Q: A methionine sits in a loop just ahead of an arginine-rich helix in the target, a bacterial integration host factor of the actinobacterial type. What does such a site want from a 68-residue minibinder?

The target sequence: MPESKEREVENNNLPEMTDEQRKAALERSAEARRERMEFKELVKKGEISLADALDDDRAKRIRVHEFLMCIPGIGKAKADDIMRKLGIAENRRVQGLGCRQREGIIELVAKLK

The starting binder: LYEEEFYEKFLKFLKKIIKDLVKIPGYTDIDFEVFKDFIKEQLGKYGSPEVFEKVFKEGKEFFDKLSQ

Modelled complex:
């Protein structure tokens, strides 16, 4: 019995993996990238509090070093210093911050201002 | 049979997209994760979790090779 042929009839509901789907995936990736850039601009302008920014879904995948440098008054040297003091690995993402490290960022940034 | 056909079809499709993704200036692992979550959301009901884990593992390896 040609089972694959019968299953293909049942599996006509399998998605067609088309150029439209490929374009949609590329467009979603571009949209998400734009959303992250807009979020970074809110942080740079001081339009979102640091505590709220650290909890924002748009921040979760951003590397901590990059995120810190978005904060007004925090450049490379200050970001490096904060990460060393809190034991945050160089490639750590915001979603990977422990509670202590999150609170430490807020405290240290407040002191540097 | 069915899962094997889906696996191969999906992997081929995924690799086509990855080739385009790596051409985007500044595209990173973060962007790959967003793409992965979107594809899983769109196609996740058509395969088992095991098939998707395997496909995305191979897709990630392919992406890493092209990004280096």
């Amino acid at each position: 019995m040609p089972e694959s042929k019968e299953r293909e009839v049942e599996n006509n509901n399998l998605p067609e993996m088309t150029d439209e789907q490929r374009k949609a995936a590329l467009e979603r990736s571009a949209e998400a990238r734009r959303e992250r850039m807009e979020f970074k601009e809110l942080v740079k302008k001081g339009e979102i509090s640091l505590a709220d920014a650290l909890d924002d879904d748009r921040a979760k995948r951003i590397r901590v070093h990059e995120f810190l440098m978005c904060i007004p008054g925090i450049g490379k040297a200050k970001a490096d210093d904060i990460m060393r003091k809190l034991g945050i690995a160089e490639n750590r993402r915001v979603q990977g911050l422990g509670c202590r490290q999150r609170e430490g960022i807020i405290e240290l940034v407040a002191k540097l201002k | 049979l069915y899962e094997e056909e889906f696996y191969e079809k999906f992997l081929k499709f995924l690799k086509k997209i990855i080739k385009d993704l790596v051409k985007i200036p500044g595209y990173t692992d973060i962007d790959f994760e967003v793409f992965k979550d979107f594809i899983k959301e769109q196609l996740g009901k058509y395969g088992s979790p095991e098939v998707f884990e395997k496909v995305f593992k191979e897709g990630k390896e392919f992406f890493d090779k092209l990004s280096q």

A: Comparing mutants can suggest an answer, though every structure and effect on binding here is computed rather than measured. Each mutant is built on the best design so far, the reference, and judged against it.

Q: What does D31V do, in the binder's second helix?

A: It comes out behind in the prediction. An acid gives way to a branched hydrophobic side chain, but neither the start nor this mutant is placed reliably on the target, so contacts cannot explain the result.

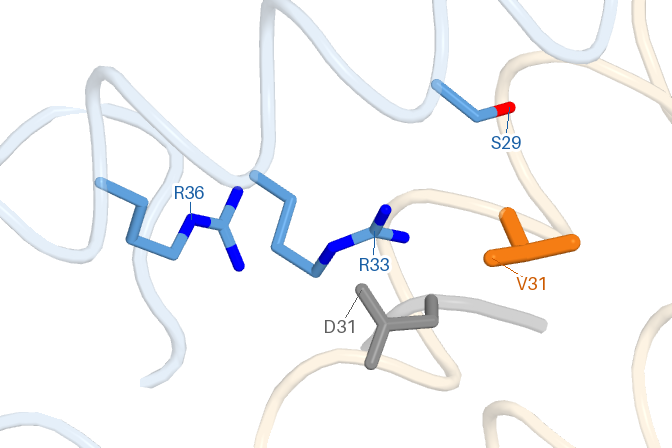
D31V, with the old side chain in gray, the new one in orange, and target S29, R33 and R36 in blue. The close-ups each come from a single predicted structure, whose polar contacts are dashed; the text goes by what most predictions agree on, which may be fewer bonds.

Q: And I30Q, next door?

A: The prediction is about level, and the start remains the reference. With isoleucine or the more polar glutamine, the binder's position is uncertain.

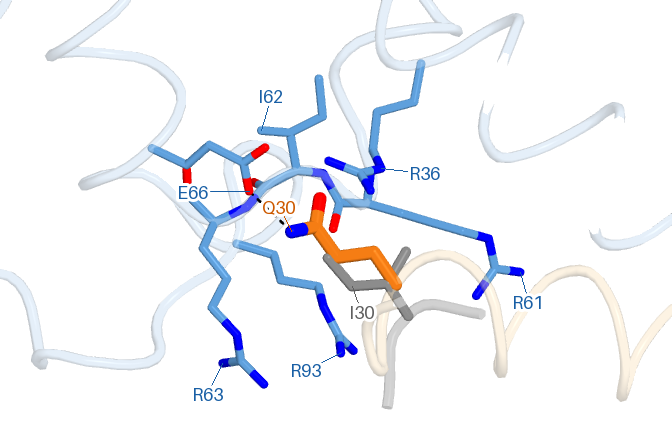
I30Q, shown with target residues including R36, R61 and I62.

Q: How does the same swap fare in the first helix, as I17Q?

A: It is expected to hurt. Losing hydrophobic surface may be the cause, but there is no dependable model of the complex to check that against.

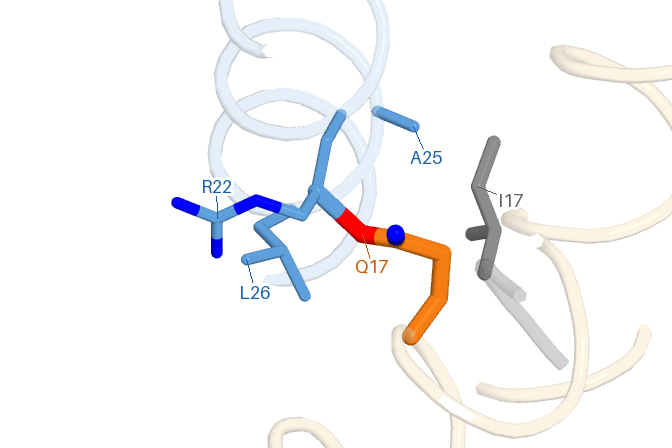
I17Q, with target R22, A25 and L26.

Q: What about F10L, also in the first helix?

A: The modelled interface improves greatly, and this mutant becomes the reference. The binder now takes a well-defined position, with its L10 against M17, the methionine in the target's loop. Leucine keeps the greasy character with less bulk, which suggests that the aromatic ring fits poorly here.

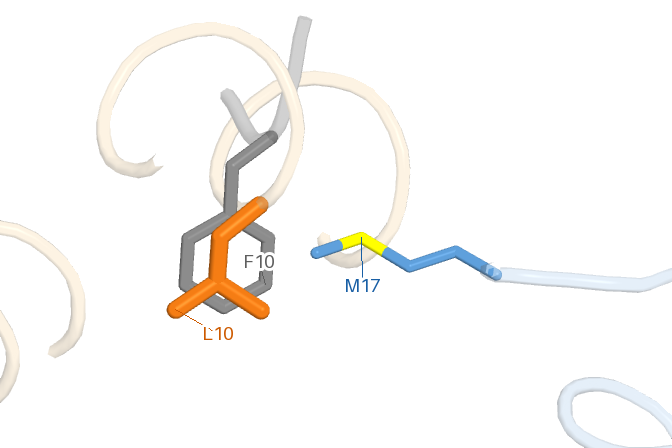
F10L, with target M17.

Q: What happens with Y46N in the second helix?

A: It is predicted to be damaging. Both side chains touch target P15, though a small amide probably covers a proline less well than a tyrosine ring does. Farther away, binder V34 loses contact with target R28.

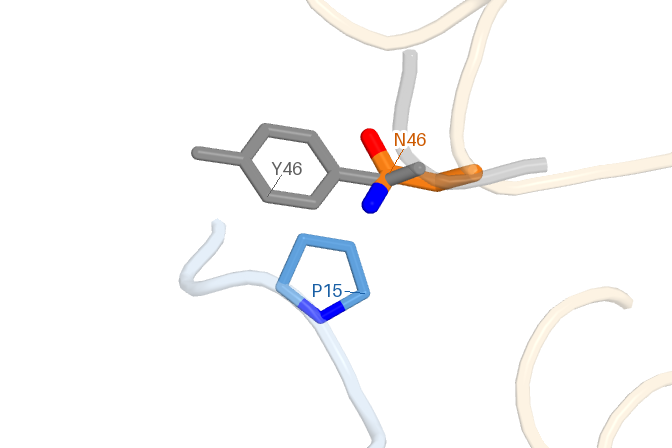
Y46N, with target P15.

Q: And D29N, near the beginning of that helix?

A: This mutant falls behind in the prediction. Binder D29 forms salt bridges with target R63 and R93, whereas asparagine finds no lasting partner. The side chains are similar in shape, so the negative charge is probably what counts.

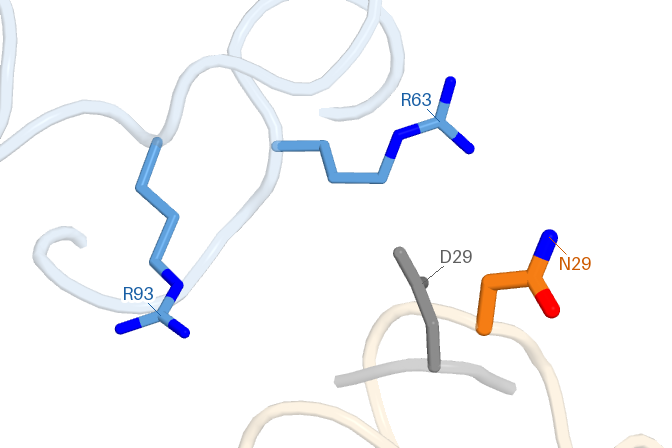
D29N, with target R63 and R93.

Q: Farther along the helix, what does D37S do?

A: The modelled interface deteriorates. The salt bridge from binder D37 to target R61 goes, and serine makes no stable contact in its place. Binder E33 comes to rest against R61, but binder V34 leaves it. Target R33 also loses its salt bridge with binder D31 and its hydrogen bond to the backbone of binder G26, so D37 may help position this whole stretch.

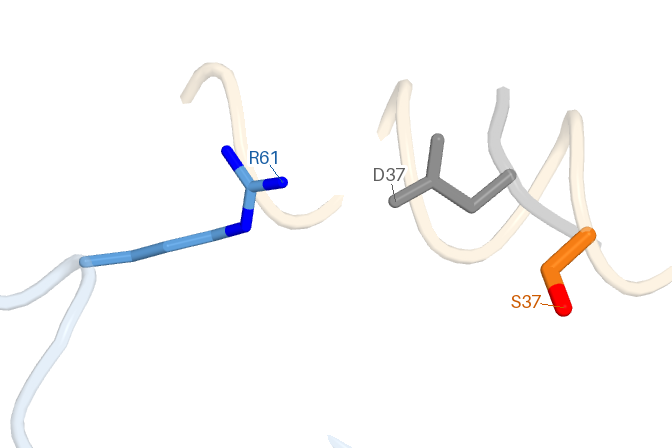
D37S, with target R61.

Q: What if the side chain there is longer, as in D37M?

A: That is expected to hurt badly. Methionine lies against target R61 but cannot pair with its charge. Binder I30 gains contact with target I62, while binder D31 loses its bridge to target R33 and binder V34 parts from target R28 and R61. Taken with serine, this suggests that position 37 needs the acid, and that touching the arginine is not enough.

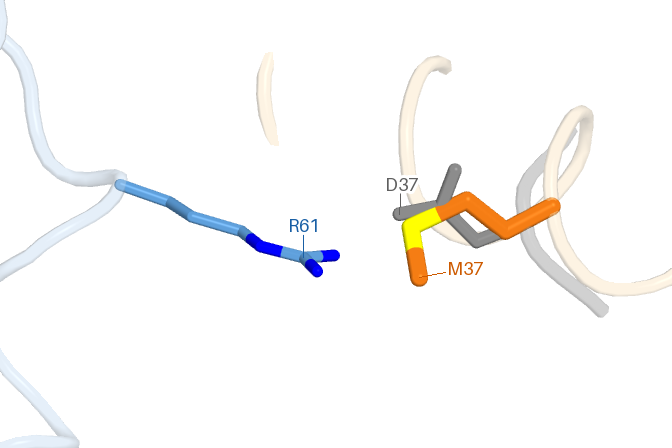
D37M, with target R61.

Q: Back in the first helix, how does L10W compare?

A: It comes out far behind in the prediction. Where leucine sits against target M17, tryptophan leaves the binder with no reliable placement. Phenylalanine does the same, so the likely lesson is that this spot has little room for an aromatic ring.

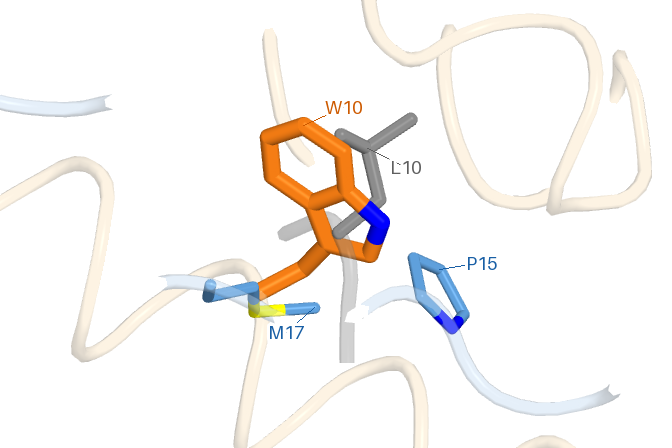
L10W, with target P15 and M17.

Q: What about E5K+I24E, in the first helix and the loop after it?

A: The pair is predicted to be advantageous and joins F10L in the reference. Binder position 5 touches target L14 as either glutamate or lysine. Binder I24 has no regular partner, but E24 forms a salt bridge with target R33. Binder D31 and V34 also gain packing against target R33 and S29, respectively. In exchange, binder L21 leaves target L26, and the backbone at binder P25 and G26 stops hydrogen bonding to R33. The new bridge is a plausible reason for the gain, but neither change is tested alone.

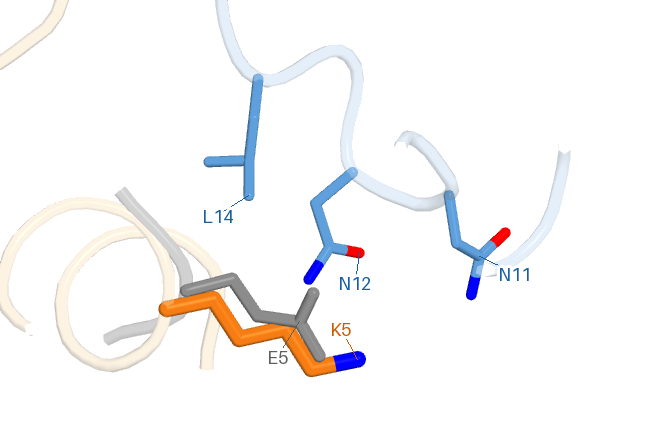
E5K, with target N11, N12 and L14.

Q: What does trimming a second-helix side chain with I30A do?

A: It is expected to hurt. Alanine still touches target R36 and R61, but the neighbouring acids each lose a salt bridge: binder D29 with target R93, and binder D31 with target R33. The larger side chain may help seat this end of the helix among the arginines.

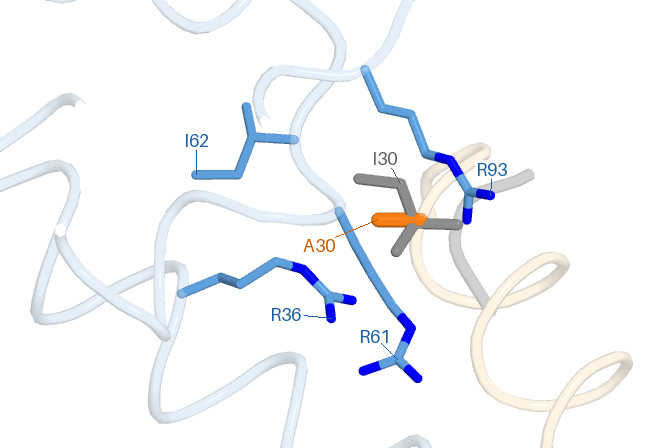
I30A, with target R36, R61, I62 and R93.

Q: And E24W+Y27E, both in the binder's loop?

A: Together they come out behind in the prediction. W24 gives up the salt bridge to target R33 and instead spreads over target L26, S29, A30 and R33. Binder Y27 only grazes R33, whereas E27 pairs with target R36 and K40 but also sits near the like charge of target E66. Binder L21 regains target L26 and the binder's P25 backbone again bonds to R33, while binder D31 stops packing against that arginine. The lost bridge or the repulsion could outweigh the gains; the two changes cannot be separated.

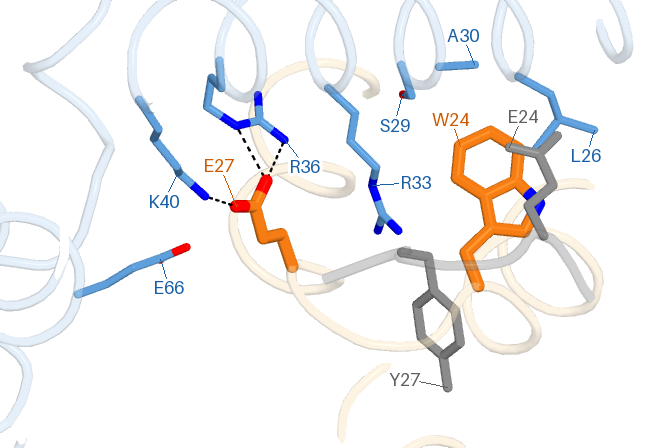
E24W+Y27E, with target residues including L26, R33, R36, K40 and E66.

Q: How does L43F fare in the second helix?

A: It comes out ahead in the prediction and is carried into the reference. Phenylalanine keeps leucine's contacts with target P15 and M17 and also reaches target Q21. That glutamine gains packing from binder F38 and a hydrogen bond from binder Q42, and binder D31 settles against target S29. The ring seems to fill space where the target's loop meets its helix.

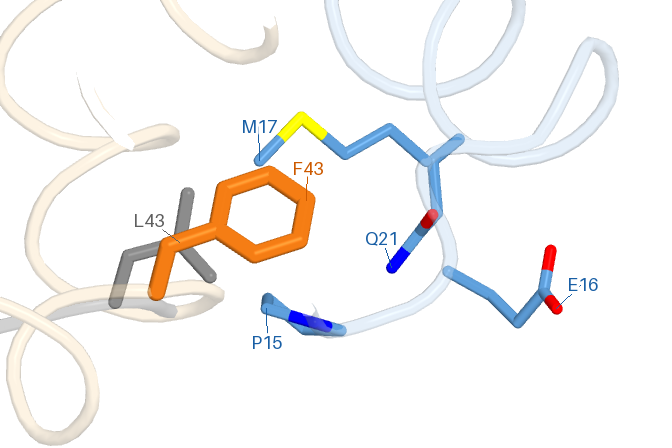
L43F, with target P15, E16, M17 and Q21.

Q: What about another acid on that helix, V34D?

A: The modelled interface deteriorates. Valine rests against target R28 and S29, while aspartate instead forms salt bridges with target R36 and R61. Binder D31 loses its own bridge to R36 and trades packing against S29 for a hydrogen bond. The new acid may be competing for arginines that already have partners, at the cost of useful packing.

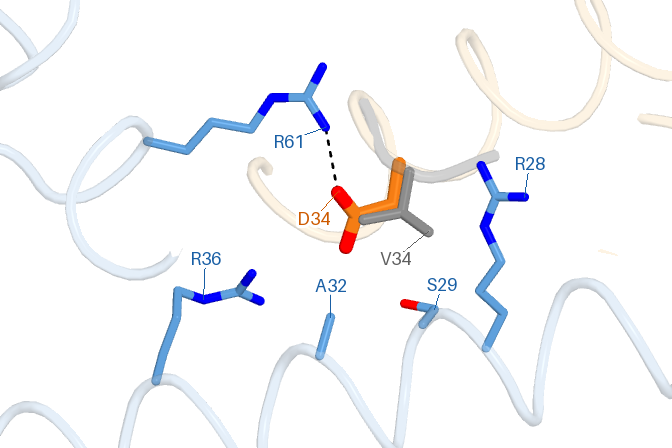
V34D, with target R28, S29, A32, R36 and R61.

Q: What does lengthening an acid with D31E do?

A: It is predicted to be tolerated, with no clear gain, so the reference keeps D31. Glutamate retains the packing against target S29 and R33 and the salt bridge to target R36, though not the bridge to R33. Either acid appears to serve.

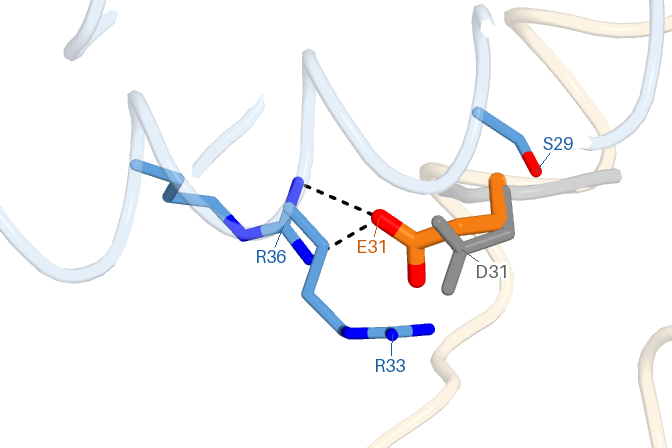
D31E, with target S29, R33 and R36.

Q: And an aromatic ring there, D31Y?

A: That is predicted to be very damaging. Tyrosine lies against target S29, A32 and R33, and the binder's P25 backbone gains a hydrogen bond to R33, but the salt bridges from position 31 to target R33 and R36 are gone. With glutamate level and valine behind on the starting design, charge looks like the important property here.

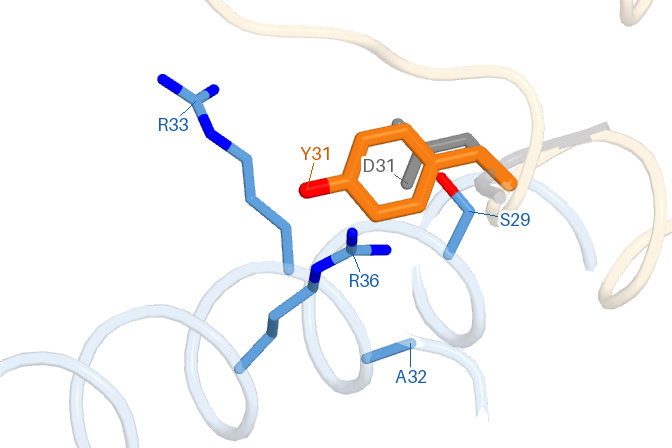
D31Y, with target S29, A32, R33 and R36.

Q: How does I30A compare now that the reference carries L43F?

A: Again it falls behind in the prediction. Alanine keeps the contacts with target R36 and R61, and binder E33 even gains packing and a salt bridge with target R93. The contacts do not explain the loss. Side-chain size may matter, which would fit glutamine's level result, although that comes from a design with uncertain placement.

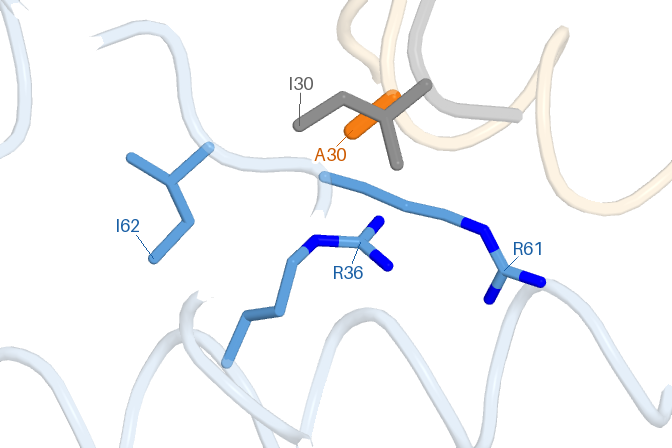
I30A, with target R36, R61 and I62.

Q: Which design is best overall?

A: The one carrying E5K+F10L+I24E+L43F, which comes out far ahead of the start in the prediction and has a confidently modelled interface.

Its sequence: LYEEKFYEKLLKFLKKIIKDLVKEPGYTDIDFEVFKDFIKEQFGKYGSPEVFEKVFKEGKEFFDKLSQ

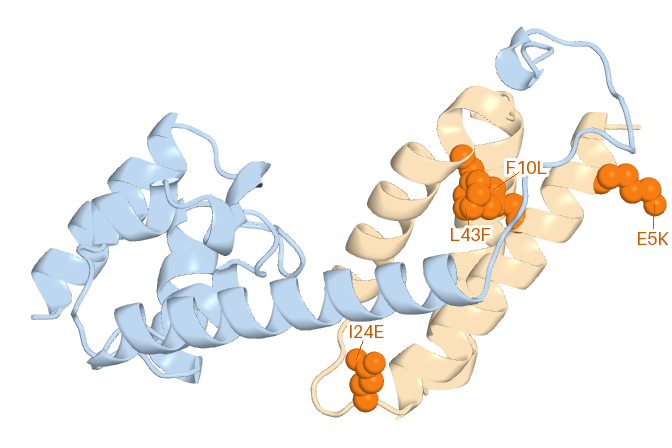
The whole complex, with the target in pale blue, the binder in pale orange, and the side chains of E5K+F10L+I24E+L43F as orange spheres.

Q: So what does this target want from a binder?

A: The predictions favor well-fitted hydrophobic side chains around the target's P15 and M17. On the binder, that means leucine at 10, phenylalanine at 43 and tyrosine at 46, with Y2, K5, F6 and K9 covering target L14 alongside. Binder F13, I17, V34, F35 and F38 continue the packing along the target's helix, and Q42 hydrogen bonds to target Q21. Many of these positions are never varied, so their roles rest on the modelled structure alone.

For the target's arginines, the predictions favor acids in particular places: binder D29 facing R63 and R93, aspartate or glutamate at 31 beside R33 and R36, and D37 facing R61. Binder E24 also pairs with R33, though its predicted benefit is seen only together with K5. Binder D20 and E41, both untested, meet target R22 and R28.

The changes to avoid, by these predictions, are an aromatic ring at binder position 10, loss of the charge at 29, 31 or 37, alanine at 30, and an amide at 17 or 46. An extra acid at 34 is also disfavored: even among so many arginines, that position is expected to do better with valine's packing than with more salt bridges.